Client: The target is Cob(I)yrinic acid a,c-diamide adenosyltransferase.

Target sequence: MEKINLELAKKVIAGAEKEAGNIGVQMVISVMDDGGNLVATHRMDDAWLASVDIARNKAWTAVALKMPTSNLEEATVPNAELWGLNTTNQGKIVVFGGGFPLEKDGKIVGAVGVSGGAVPQDVQVAQAAVDTFNAEK

Starting binder sequence: SEEAAEARRRLEAYLSEVRRVFRELGYSPEAFRRFAERNLEWYLRLSPGTEEAFREIVRALVARQ

This is the structural model for those sequences.
């Protein structure tokens, strides 16, 4: 697969929504392609308004920095090497978990971002999106 | 092998892009090196068997202006 398309993005989001339902938390789930272009976003009913932007930016951050957003947490605390990173790019870089690259055979083809609960819940739901992508790719 | 060479090229492309972003944001080469090393496990998951290549690439990118 060279690029993520809308059909696949919808399946990835559905996998995340199923897990969000399993844990009882309303989420926003966003999928981007490998260029950081938004492909699809779903806001589950009553998911937090701020999560719309946060989910999108988690996906953007994961594709822009080529890694899960949780990998940024330790590097961005005071006195760590990337302190202040979250203030760059007009605040678009999200430095806590819930964003993952989507990859096939080591090639990053897009990313998913999830926001709506506590960070561990966002990560759990985002992992379900990744698992769905891995099953469908 | 051809697969190994492609994996190395892709790893280098990804690390080069991150290095370029951090340089543009004003982070030092040492900050990039430390960050890359924090993420070794992630990069090896993308490209299994490339630890030596990873270290060579990071070293080279740190040495560049």
């Amino acid at each position: 697969m060279e690029k993520i398309n809308l059909e696949l993005a919808k399946k990835v989001i559905a996998g995340a929504e199923k897990e969000a339902g399993n844990i009882g938390v309303q989420m926003v789930i966003s999928v981007m392609d490998d260029g950081g272009n938004l492909v699809a976003t779903h806001r589950m009913d009553d998911a937090w308004l701020a999560s719309v932007d946060i989910a999108r930016n988690k996906a953007w951050t994961a594709v822009a920095l080529k890694m899960p957003t949780s990998n940024l947490e330790e590097a961005t605390v005071p006195n760590a090497e990337l302190w202040g990173l979250n203030t760059t790019n007009q605040g678009k870089i999200v430095v806590f978990g819930g964003g993952f690259p989507l990859e096939k055979d080591g090639k990053i083809v897009g990313a998913v971002g999830v926001s709506g609960g506590a960070v561990p819940q966002d990560v759990q739901v985002a992992q379900a999106a990744v698992d769905t992508f891995n099953a469908e790719k | 092998s051809e697969e190994a060479a492609e994996a190395r090229r892709r790893l280098e492309a990804y690390l080069s892009e991150v290095r370029r972003v951090f340089r543009e944001l004003g982070y030092s080469p040492e900050a990039f090196r430390r960050f890359a090393e924090r993420n070794l496990e992630w990069y090896l998951r993308l490209s299994p068997g490339t630890e030596e290549a990873f270290r060579e690439i990071v070293r080279a990118l740190v040495a560049r202006q």

Consultant: All the structures and binding outcomes here are computer predictions, not measurements.

Client: In the binder's helix 2, Y43 rests against target M67. What does Y43E do?

Consultant: Predicted binding is much weaker, so the starting design remains the parent. The variant has no reliable docked position. Glutamate probably covers the greasy methionine poorly, and its charge is costly to bury.

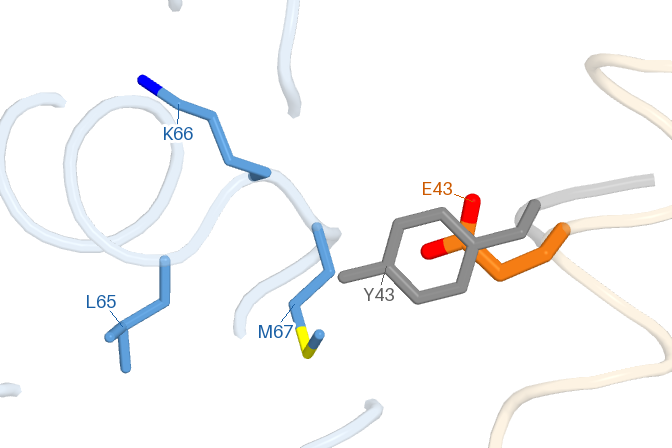
Y43E laid onto the parent's pose near target L65, K66 and M67, with the old side chain gray, the new one orange and target residues blue. Dashes in these pictures mark polar contacts in a single prediction; the text goes by what most predictions agree on, which may be fewer bonds.

Client: Binder loop residue Y27 touches target L82 and L85 and hydrogen bonds to the backbone of L82, W83 and L85. How about Y27R?

Consultant: Predicted affinity decreases sharply, and the binder's placement becomes uncertain. Arginine can donate hydrogen bonds, but its flexible, charged chain is likely a poor replacement for a ring lying against two leucines.

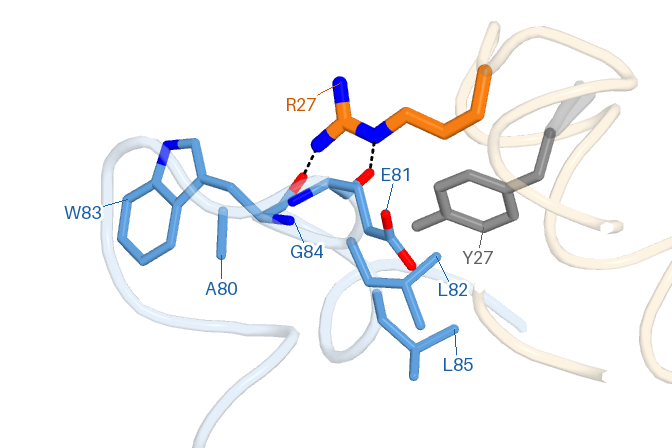
Y27R beside the target stretch from A80 to L85.

Client: And Y27W, putting another aromatic against that same target loop?

Consultant: It is predicted to be deleterious, with no trustworthy structure to inspect. Both results suggest that this site suits tyrosine's particular ring size and terminal hydroxyl.

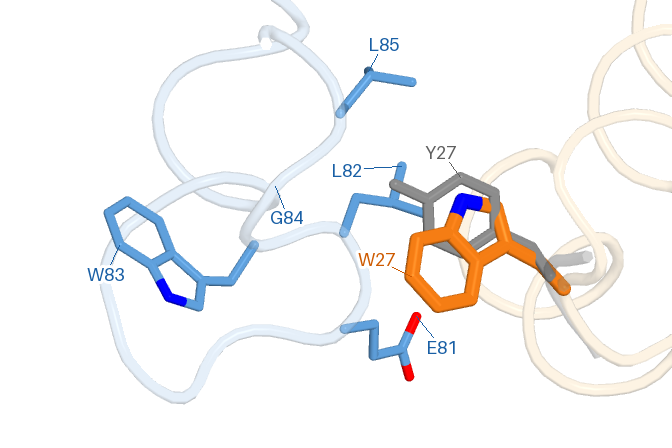
Y27W with target E81, L82, W83, G84 and L85.

Client: On binder helix 1, Y14 contacts target K66 and I108 and hydrogen bonds to the I108 backbone. What happens with Y14R?

Consultant: The substitution is predicted to be neutral, and the parent stays. R14 still touches both residues and trades the hydrogen bond for a salt bridge to target E103. Binder E17, V21 and F35 gain contacts, while R10 loses several, including its hydrogen bonds to the target backbone. The gains and losses may cancel.

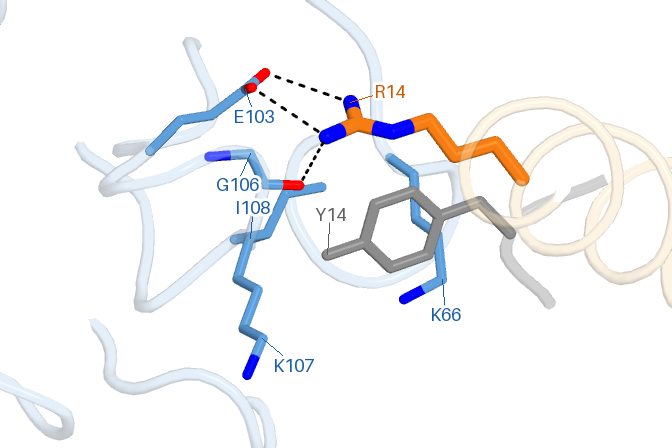
Y14R among target K66, E103 and I108.

Client: What about Y14F, which keeps the ring beside target K66 and I108 but drops the hydroxyl?

Consultant: That is predicted to diminish binding, and the new contacts are unclear. Since arginine is tolerated, the position seems to need a polar tip as well as packing.

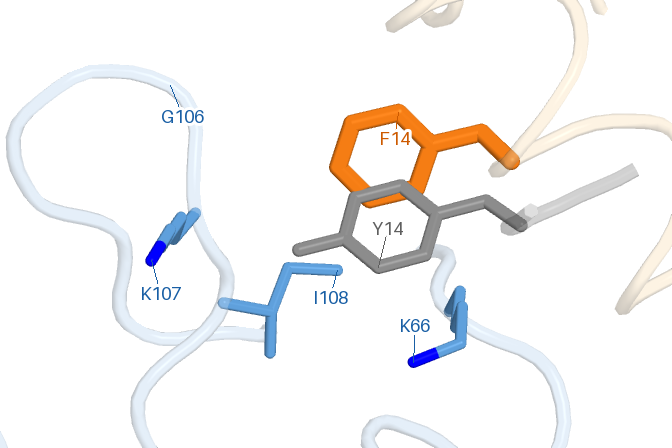
Y14F near target K66, G106, K107 and I108.

Client: F22, also on binder helix 1, leans on target L82. How does F22A fare?

Consultant: Predicted affinity decreases greatly, and no convincing complex emerges. A methyl group probably cannot reach L82, leaving a gap in the hydrophobic packing.

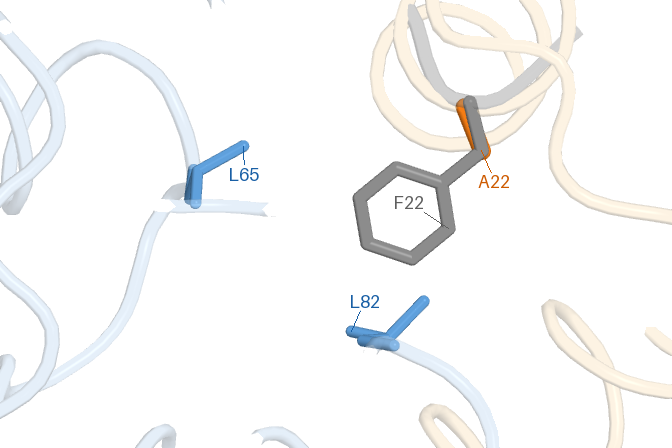
F22A superimposed on the parent's pose, with target L65 and L82.

Client: Further along that helix, L25 touches target T88. What comes of L25H?

Consultant: Predicted binding is about the same, so the parent keeps leucine. Histidine retains the T88 contact and adds a hydrogen bond to target N89, which may only repay the cost of taking polar groups out of water.

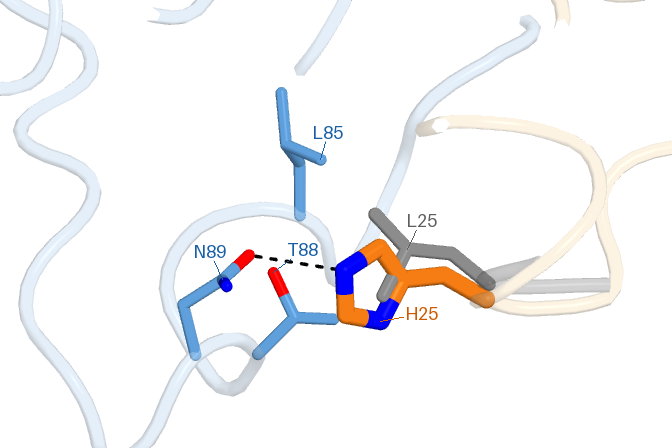
L25H alongside target L85, T88 and N89.

Client: Back at binder Y43, against target M67, what does the uncharged Y43Q give?

Consultant: Much weaker predicted binding, without a dependable pose. Charge alone therefore cannot explain the glutamate result. The likelier problem in both variants is the missing aromatic ring.

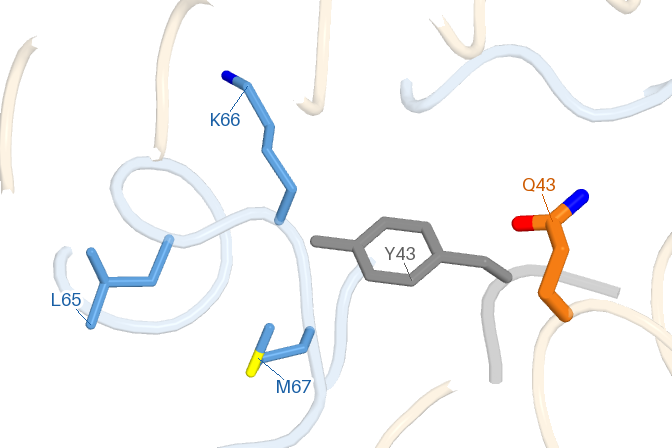
Y43Q placed on the parent's pose by target L65, K66 and M67.

Client: L46 on binder helix 2 meets target E103, G106 and I108. And L46V?

Consultant: Predicted affinity decreases, and the arrangement is too uncertain to read. Valine is shorter and less favorable in helices, and either could matter.

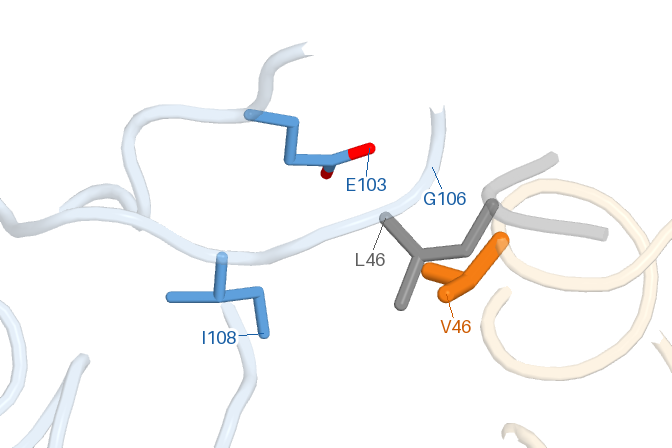
L46V facing target E103, G106 and I108.

Client: V18 on binder helix 1 sits against target L65 and K66. What is the effect of V18I?

Consultant: It is predicted to boost binding, and this variant becomes the parent. Isoleucine touches the same residues, so its extra carbon presumably fills the space more snugly.

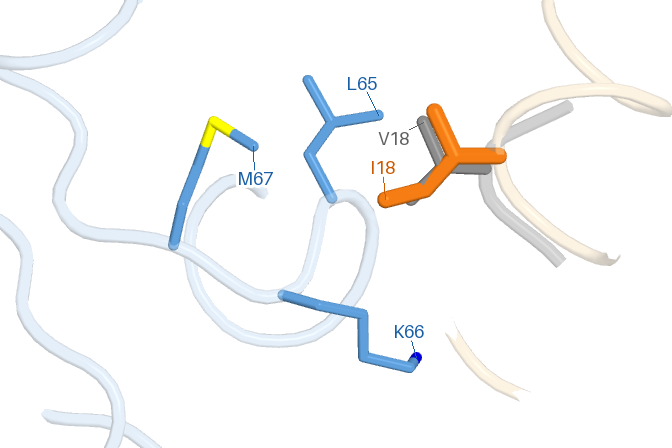
V18I next to target L65, K66 and M67.

Client: On that parent, what does F22L do at the contact with target L82?

Consultant: Predicted binding is stronger, and L22 is carried forward. It keeps the L82 contact, while binder R38 loses its packing against target E81. Those contacts don't explain the gain. Leucine may fit more easily than the ring while supplying bulk that alanine lacks.

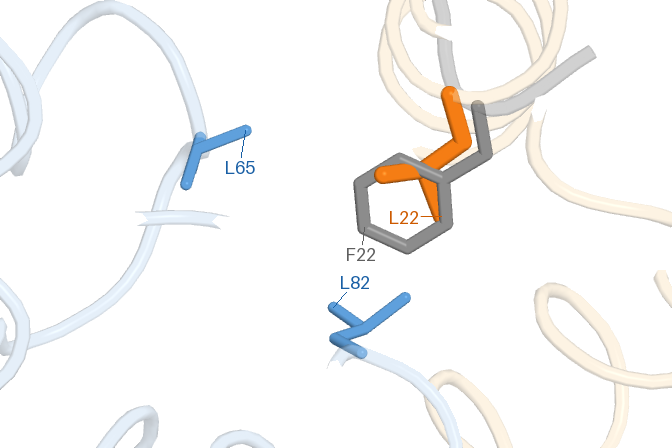
F22L with target L65 and L82.

Client: Binder I18 now lies against target L65 and K66. How about I18Y?

Consultant: It is predicted to be strongly deleterious, so isoleucine stays. Y18 touches target L65 and M67 and hydrogen bonds to the L65 backbone. However, binder Y43 loses its M67 contact and a hydrogen bond it makes to the target K66 backbone in the parent. The new ring apparently crowds out an important neighbor.

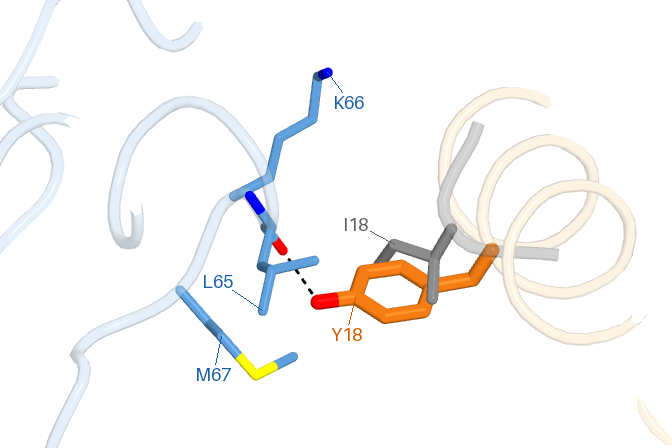
I18Y beside target L65, K66 and M67.

Client: What happens with L25A, where the binder's leucine meets target T88?

Consultant: Predicted affinity increases, making this the parent. Alanine still reaches T88, binder V21 now touches target L65, and binder Y43 hydrogen bonds to the L65 backbone. A small residue may let helix 1 settle closer than leucine or histidine allows.

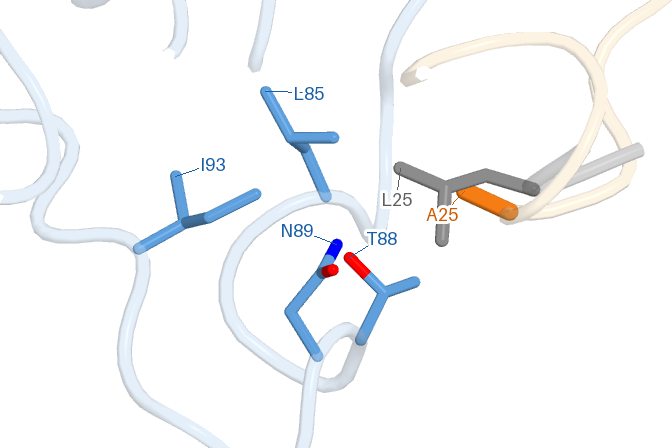
L25A near target L85, T88, N89 and I93.

Client: One variant combines I18V, R34L, S47F and E52A. Binder I18 touches target L65 and K66, and R34 on helix 2 packs and forms a salt bridge with target E81. Binder S47, in a loop, and E52, on helix 3, have no consistent target contact. What is the result?

Consultant: Together they are predicted to be beneficial, and all four enter the parent. V18 touches only L65, L34 lies against E81 without the salt bridge, F47 reaches target G106, and A52 stays off the interface. Binder W42 gains packing against target K66, while binder R10 and Y43 lose hydrogen bonds to the target backbone. Added nonpolar packing might outweigh those losses, but no single substitution can take the credit, especially as isoleucine outranks valine in the earlier direct comparison.

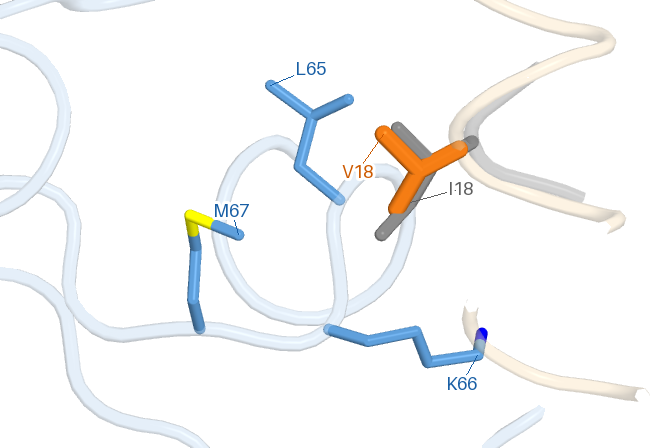
I18V with target L65, K66 and M67.

Client: F35 on binder helix 2 contacts target M67, L72, A75, E81 and L82. What does F35I do?

Consultant: Predicted binding is weaker, so phenylalanine stays. Isoleucine keeps M67, L72 and L82 but misses A75 and E81. Despite some gains elsewhere, binder Y27 also loses its hydrogen bond to the L82 backbone. The broad ring probably spans this patch better.

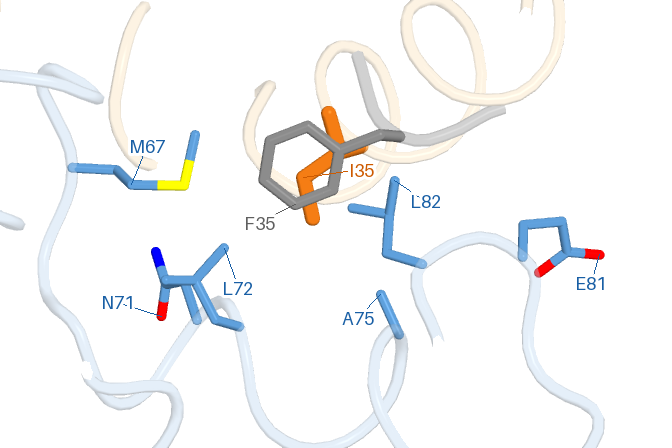
F35I amid target M67, N71, L72, A75, E81 and L82.

Client: And L22G, at the binder leucine that touches target L82?

Consultant: It is predicted to diminish binding severely, leaving no well-defined complex. Like alanine, glycine probably leaves L82 uncovered, and it may also loosen the helix.

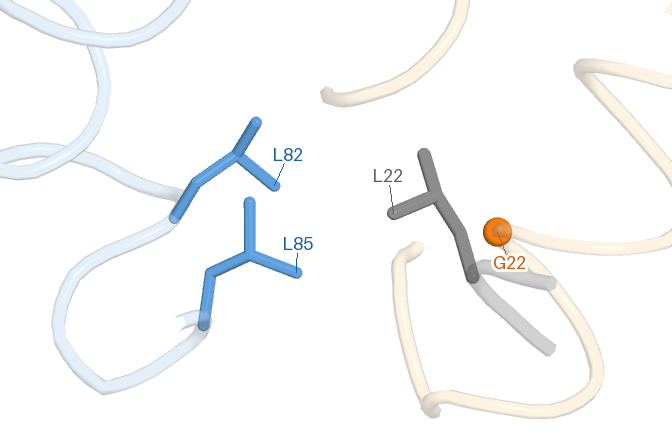
L22G by target L82 and L85.

Client: Which design comes out best overall?

Consultant: The one carrying F22L, L25A, R34L, S47F and E52A, with position 18 back at valine. Its predicted binding is far stronger than the starting design's, and its interface is modelled with confidence.

Final sequence: SEEAAEARRRLEAYLSEVRRVLREAGYSPEAFRLFAERNLEWYLRLFPGTEAAFREIVRALVARQ

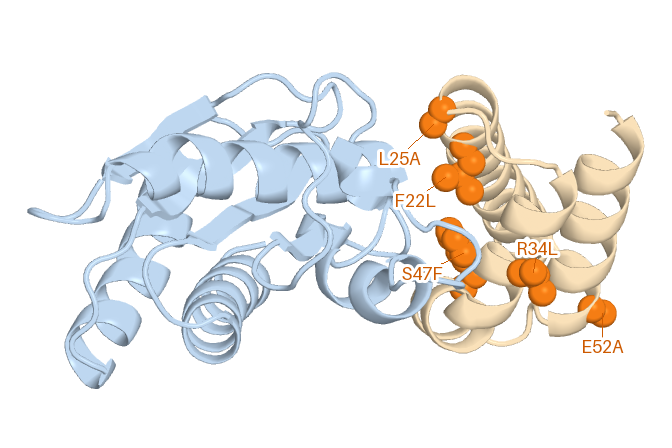
The whole final complex, with the target pale blue, the binder pale orange and side chains that differ from the start as orange spheres.

Client: So what does this target want from a binder?

Consultant: The predictions favor hydrophobic cover over target L65, M67 and L82, along with hydrogen bonds to exposed backbone. On the binder, that means tyrosine at 27 for the target's L82 to L85 stretch, phenylalanine at 35 and tyrosine at 43. Y43 has no steady target contact in the final model, so it may also support the binder's own fold. Binder R10, R38, N39 and W42 supply polar contacts and packing, though no variant tests them.

Size matters along binder helix 1, where the predictions favor valine or isoleucine at 18, leucine at 22 and alanine at 25. They also prefer a long side chain with a polar tip at 14, and leucine over valine at 46. They disfavor shrinking 22 to alanine or glycine, crowding 18 with tyrosine, and replacing the ring at 43 with glutamate or glutamine. An added hydrogen bond does not by itself raise predicted affinity, particularly when it comes at the cost of a neighbor's packing.